# Fitting a nanobody to the UPF0102 protein Marpi_0078

How can one binder satisfy a surface where acids, bases and hydrophobic side chains lie close together? This site on Marpi_0078, a UPF0102 protein from Petrotogaceae, spreads all three across strands, helices and loops. A binder has to cover nonpolar surface while compensating polar groups for the water they lose.

Target sequence: MNNKGKIYEDIAVKFLKKKGFKILKRNFTTRIGEIDIIAKDGNTLVFVEVKGGKDYYGNPAYRVNISKINKIIRVANIYINKFKPNFEETRIDVIGINDKFEISYFPDQRLI

Starting nanobody (VHH): QVQLVESGGGMVQPGGSLRLSCAASGFPLSDAYSSWVRRAPGKGPEWVSDISRDGNRIYYADSVKGRFTISRDNAKNTLYLQMNSLKPEDTALYYCVKPGRYLWDGDDSWGQGTQVTVSS

Numbering runs sequentially along each chain rather than following an antibody scheme. All structures and binding outcomes here are computational estimates, not measurements. Each design is made from, and compared with, the best so far, called the incumbent.

## 1. Y33R

Problem: What happens when Y33R puts a positive charge in the binder's CDR1?

Solution: The design ranks higher and becomes the incumbent. Tyrosine lies against target E89 and hydrogen-bonds to target R91. Arginine forms salt bridges with target E89 and D108, which plausibly outweigh its closeness to the positive R91. The pose also shifts, bringing binder V97 and P99 onto target L111, so the benefit may extend beyond charge.

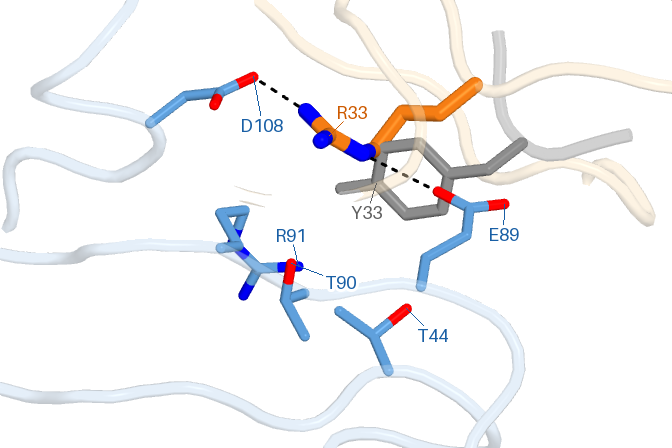
Y33R is shown with the old side chain gray, the new one orange, and target T44, E89, T90, R91 and D108 blue. Throughout, dashed lines are the polar contacts of just the one model drawn; only those that persist from model to model count as bonds in the text.

## 2. S35H

Problem: How does S35H, a larger polar residue in CDR1, fare?

Solution: It is predicted to bind worse. Serine only grazes target D108 and L111. Histidine gains a hydrogen bond to that aspartate, but binder V97 and P99 lose contact with L111. The ring seems to cost more in nonpolar packing than its bond repays.

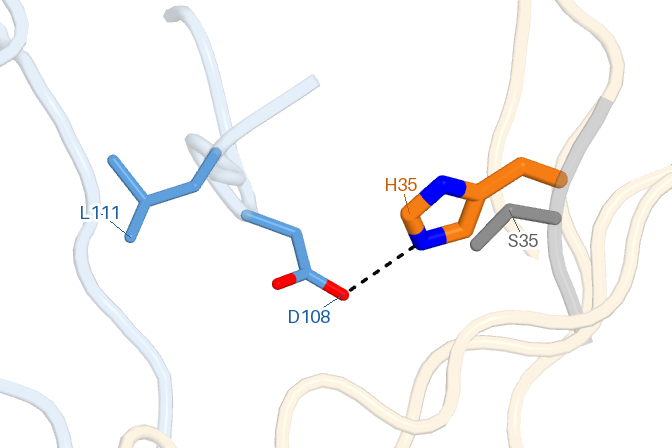
S35H appears beside target D108 and L111.

## 3. G106S

Problem: What does G106S do by adding a small side chain to CDR3?

Solution: The ranking is essentially unchanged, and the incumbent keeps glycine. Both residues merely brush target R110, so the hydroxyl apparently finds no useful partner.

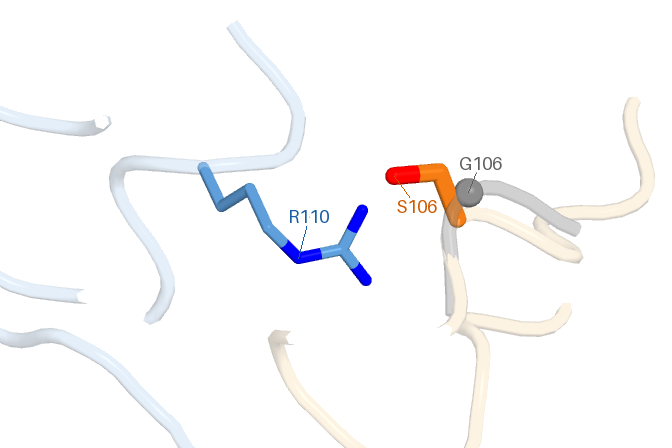
G106S is drawn with target R110.

## 4. S35F

Problem: Where does S35F, with a nonpolar ring in CDR1, rank?

Solution: It ranks far lower. Serine sits lightly against target D108 and L111, whereas the phenylalanine design yields no reliable model of the complex. Crowding is a reasonable guess, given the histidine result, but no contacts are available to confirm it.

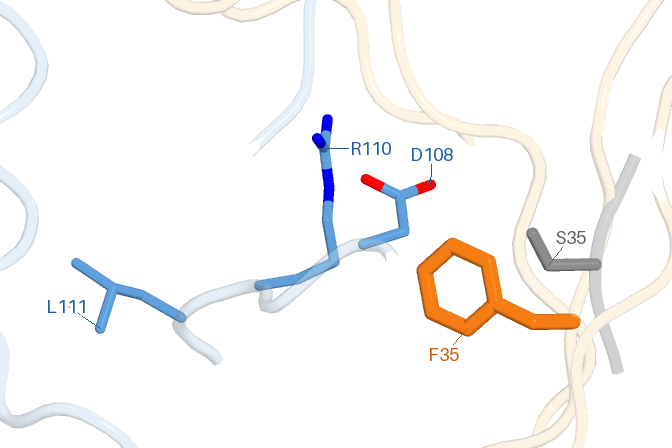
S35F is shown near target D108, R110 and L111.

## 5. L103P

Problem: What follows when L103P constrains the CDR3 backbone?

Solution: Predicted binding is far worse. Leucine nestles among target F47, I73, T90, R91 and I92, and its backbone hydrogen-bonds to T90. Proline touches only I73 and T90, and the bond disappears. Its short reach and lack of an amide hydrogen probably both matter.

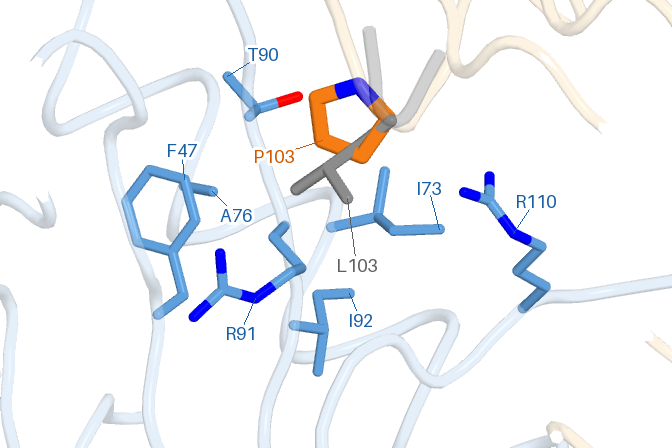
L103P appears among target F47, I73, A76, T90, R91, I92 and R110.

## 6. R101D

Problem: How does reversing a CDR3 charge with R101D affect the design?

Solution: It falls far below the incumbent. Arginine rests against target E88 and E89 while its main chain pairs with that of target T90. With aspartate, the binder cannot be placed with confidence. Repulsion from the neighbouring glutamates is a likely cause.

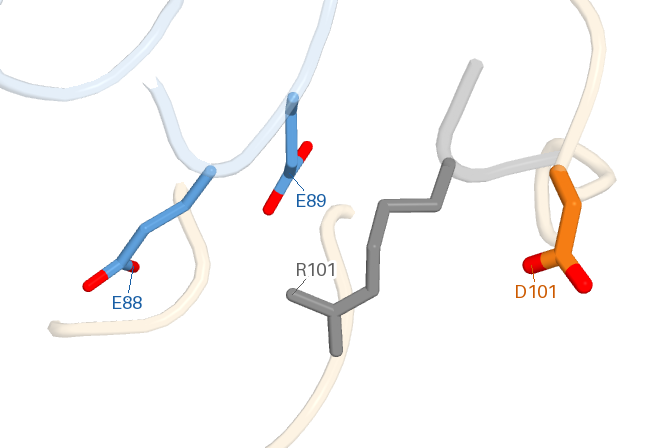
R101D is overlaid on the earlier design's pose, beside target E88 and E89.

## 7. L103I and D105S

Problem: What is the joint effect of L103I and D105S in CDR3?

Solution: The design is predicted to bind better, and both substitutions carry forward. Isoleucine keeps leucine's contacts with target F47, I73, T90, R91 and I92 and adds a backbone hydrogen bond to target R110. Binder D105 only skims R110, and serine has no consistent contact in this model. Isoleucine's branching may help set the backbone, or removing the acid may help the loop, but neither substitution is tested alone.

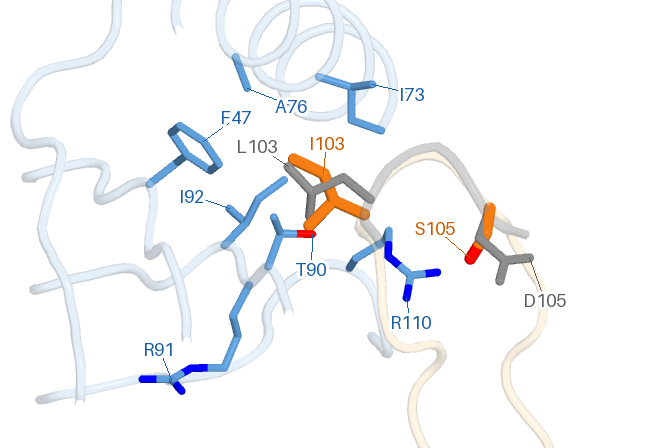
L103I and D105S are drawn with target F47, I73, A76, T90, R91, I92 and R110.

## 8. W104L

Problem: What comes of exchanging one hydrophobic CDR3 residue for another in W104L?

Solution: The design ranks much lower. Tryptophan spans target I80, F87 and T90, while leucine meets only target N77. This patch joins a helix, a loop and a strand, and covering it appears to take a broad ring.

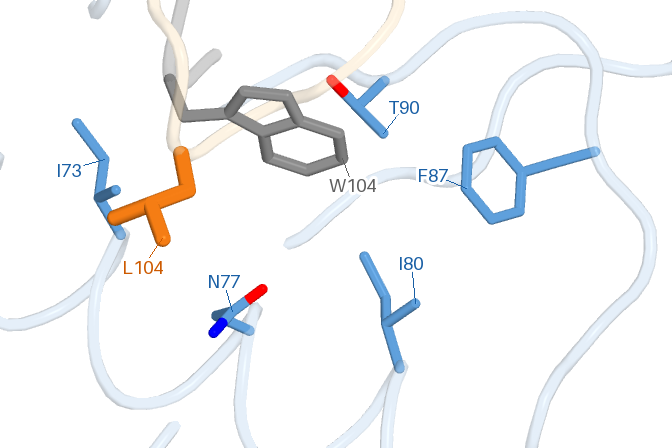
W104L is shown with target I73, N77, I80, F87 and T90.

## 9. D50K

Problem: How does D50K, turning a CDR2 acid into a base, compare?

Solution: It is expected to bind worse. Binder D50 lies near the like-charged target D108, and lysine instead contacts target P107 and D108, which looks attractive. However, no salt bridge forms, and binder R33 leaves target R91 for the vicinity of target R110. The added charge may disturb that neighbouring arginine, though the contacts do not clearly explain the loss.

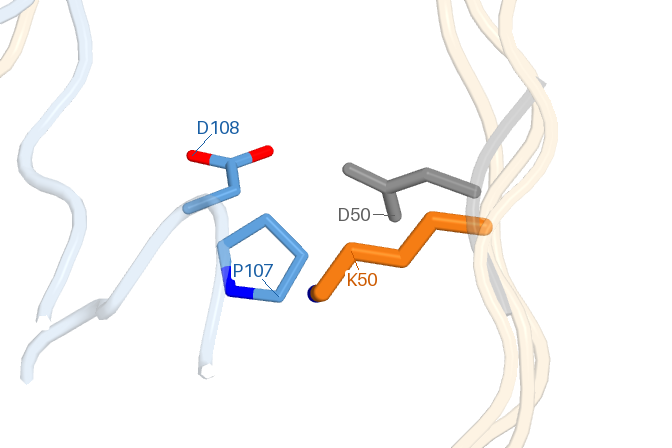
D50K appears beside target P107 and D108.

## 10. S35F with I103 and S105

Problem: How does S35F behave now that CDR3 has changed?

Solution: Again it ranks far lower. Phenylalanine makes only glancing contact with target D108 and lacks serine's light touch on target L111. Binder R33, V97 and P99 lose their packing against target R91, L111 and D108, respectively. As with histidine, bulk here seems to displace the neighbours.

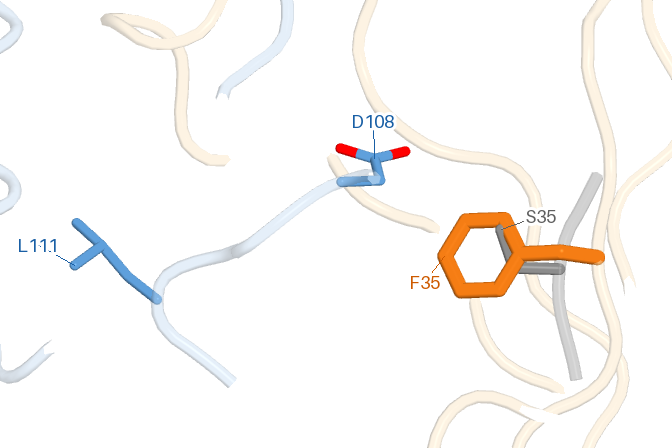
S35F is drawn with target D108 and L111.

## 11. D108L

Problem: What happens when D108L makes a position in the binder's CDR3 nonpolar?

Solution: A large drop in predicted binding follows. Binder D108 forms a salt bridge with target R110 and leans on target L111. Leucine cannot form the bridge and scarcely reaches L111, so it seems to surrender a charge pair without gaining hydrophobic burial.

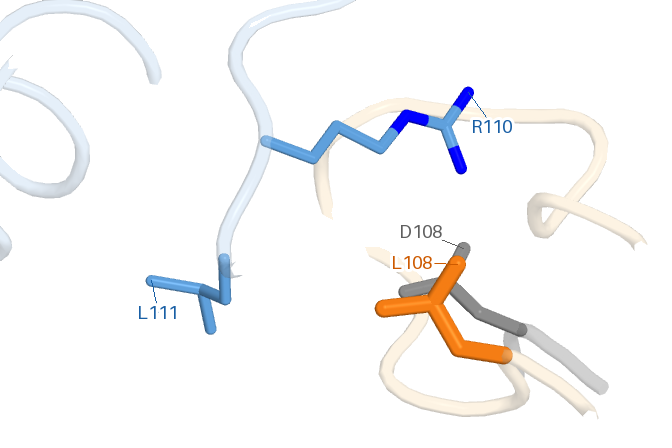
Binder D108L is shown near target R110 and L111.

## 12. R33N and I103V

Problem: Where does a design rank with shorter side chains in CDR1 and CDR3, from R33N and I103V?

Solution: It ranks far below the incumbent, with no dependable pose. Asparagine lacks the charge that pairs binder R33 with target E89 and D108. Valine offers less carbon than isoleucine to the pocket around target F47, I73 and I92. Either substitution, or both, could be responsible.

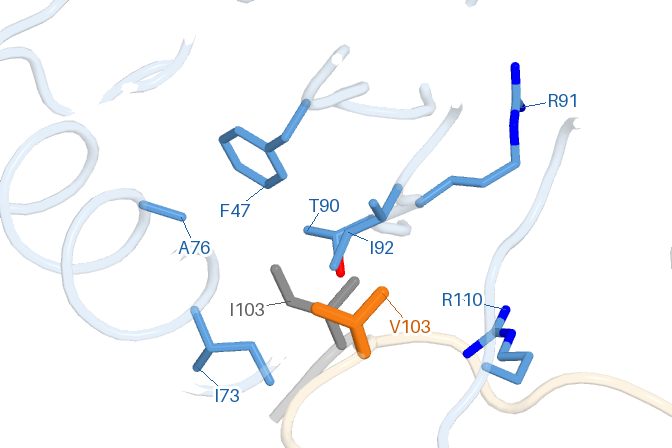
I103V appears among target F47, I73, A76, T90, R91, I92 and R110.

## 13. R57E

Problem: What does the charge reversal R57E do in CDR2?

Solution: The design is predicted to bind far worse. Arginine forms a salt bridge with target D41, and glutamate finds one with target K19 instead. Meanwhile, binder R53 loses its bridge to target E88. Salt bridges are apparently not interchangeable here, perhaps because switching partners moves the rest of the loop.

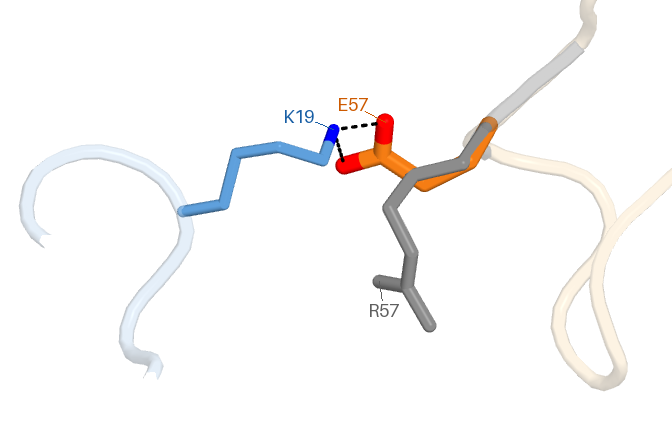
R57E is drawn with target K19, with the old binder overlaid on the new pose.

## 14. Y59H

Problem: How does a smaller ring in CDR2, from Y59H, fare?

Solution: It ranks higher and takes over as incumbent. Tyrosine contacts target K19 and Y105 and hydrogen-bonds to target D41. Histidine preserves a bond to D41 while settling against that residue and target F21. Binder R57 also gains contact with target G20 and G42, suggesting that the compact ring lets CDR2 sit closer. Binder D62 loses a hydrogen bond to target S104, apparently an affordable cost.

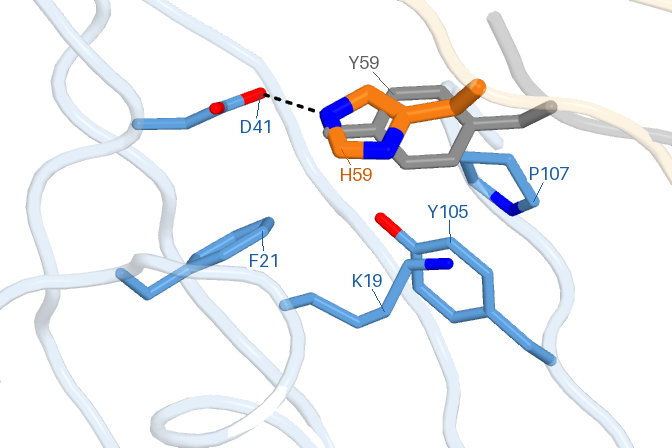
Y59H is shown with target K19, F21, D41, Y105 and P107.

## 15. R33F

Problem: What results when R33F places an aromatic residue in CDR1?

Solution: The ranking drops sharply, and the binder's placement becomes uncertain. Phenylalanine can supply neither arginine's salt bridges to target E89 and D108 nor the original tyrosine's hydrogen bond to target R91. It probably leaves this charged patch without a partner.

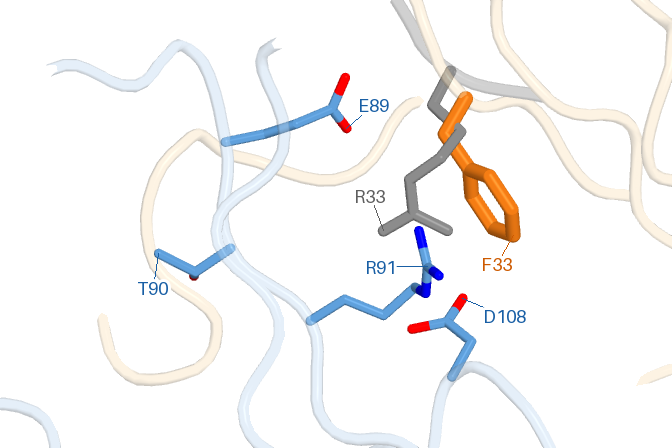
R33F appears beside target E89, T90, R91 and D108.

## 16. S34M

Problem: What is the effect of lengthening a CDR1 side chain with S34M?

Solution: Predicted binding stays about level, so the incumbent stands. Neither serine nor methionine consistently touches the target, which may explain the tolerance. Binder R33 loses its packing against target R91, with little apparent consequence.

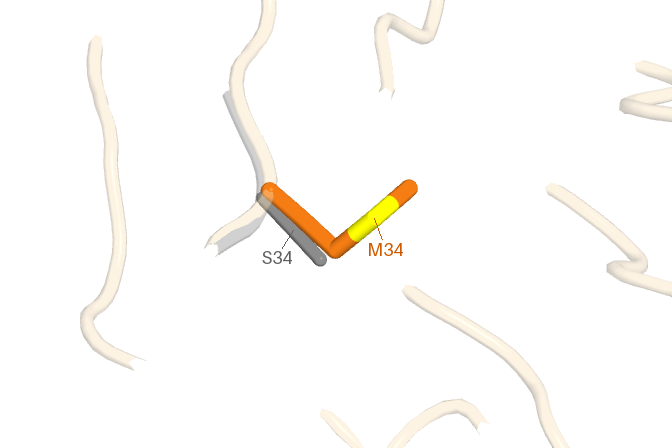
S34M is shown with no target residue near enough to draw.

## What the predictions favor

The best design overall is design 14, which carries Y33R, Y59H, L103I and D105S. It ranks far higher than the start, and its interface is modelled with confidence.

Final sequence: QVQLVESGGGMVQPGGSLRLSCAASGFPLSDARSSWVRRAPGKGPEWVSDISRDGNRIHYADSVKGRFTISRDNAKNTLYLQMNSLKPEDTALYYCVKPGRYIWSGDDSWGQGTQVTVSS

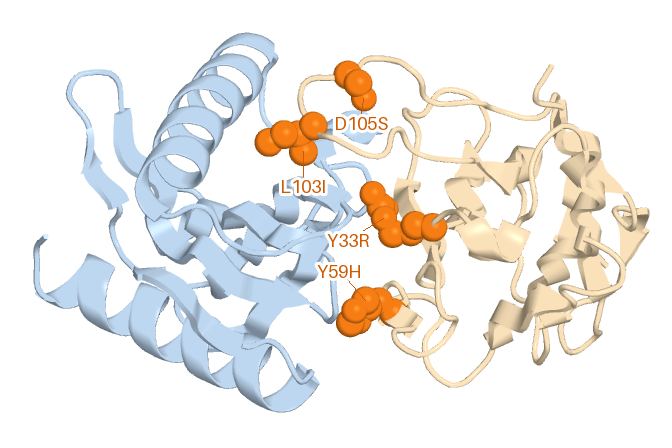
The whole final complex shows the target in pale blue, the binder in pale orange, and side chains that differ from the start as orange spheres.

The predictions favor a hydrophobic anchor in CDR3. Binder position 103 suits isoleucine or leucine, filling the pocket at target F47, I73 and I92 with a backbone free to bond to target T90. Beside it, binder position 104 prefers a broad tryptophan over target I80 and F87.

Around that anchor, they favor matched charges: binder R33 with target E89 and D108, binder R57 with target D41, binder R101 beside target E89, and binder D108 with target R110. At binder position 59, a compact ring that hydrogen-bonds to target D41 is preferred. Binder position 35 does best staying small, while positions 34 and 106 tolerate the substitutions tried.

In the binder, the models argue against bulk at 35, proline at 103, leucine at 104 or 108, phenylalanine at 33, lysine at 50, and acids at 57 or 101. They also caution against adding a polar bond that costs neighbouring residues their contacts.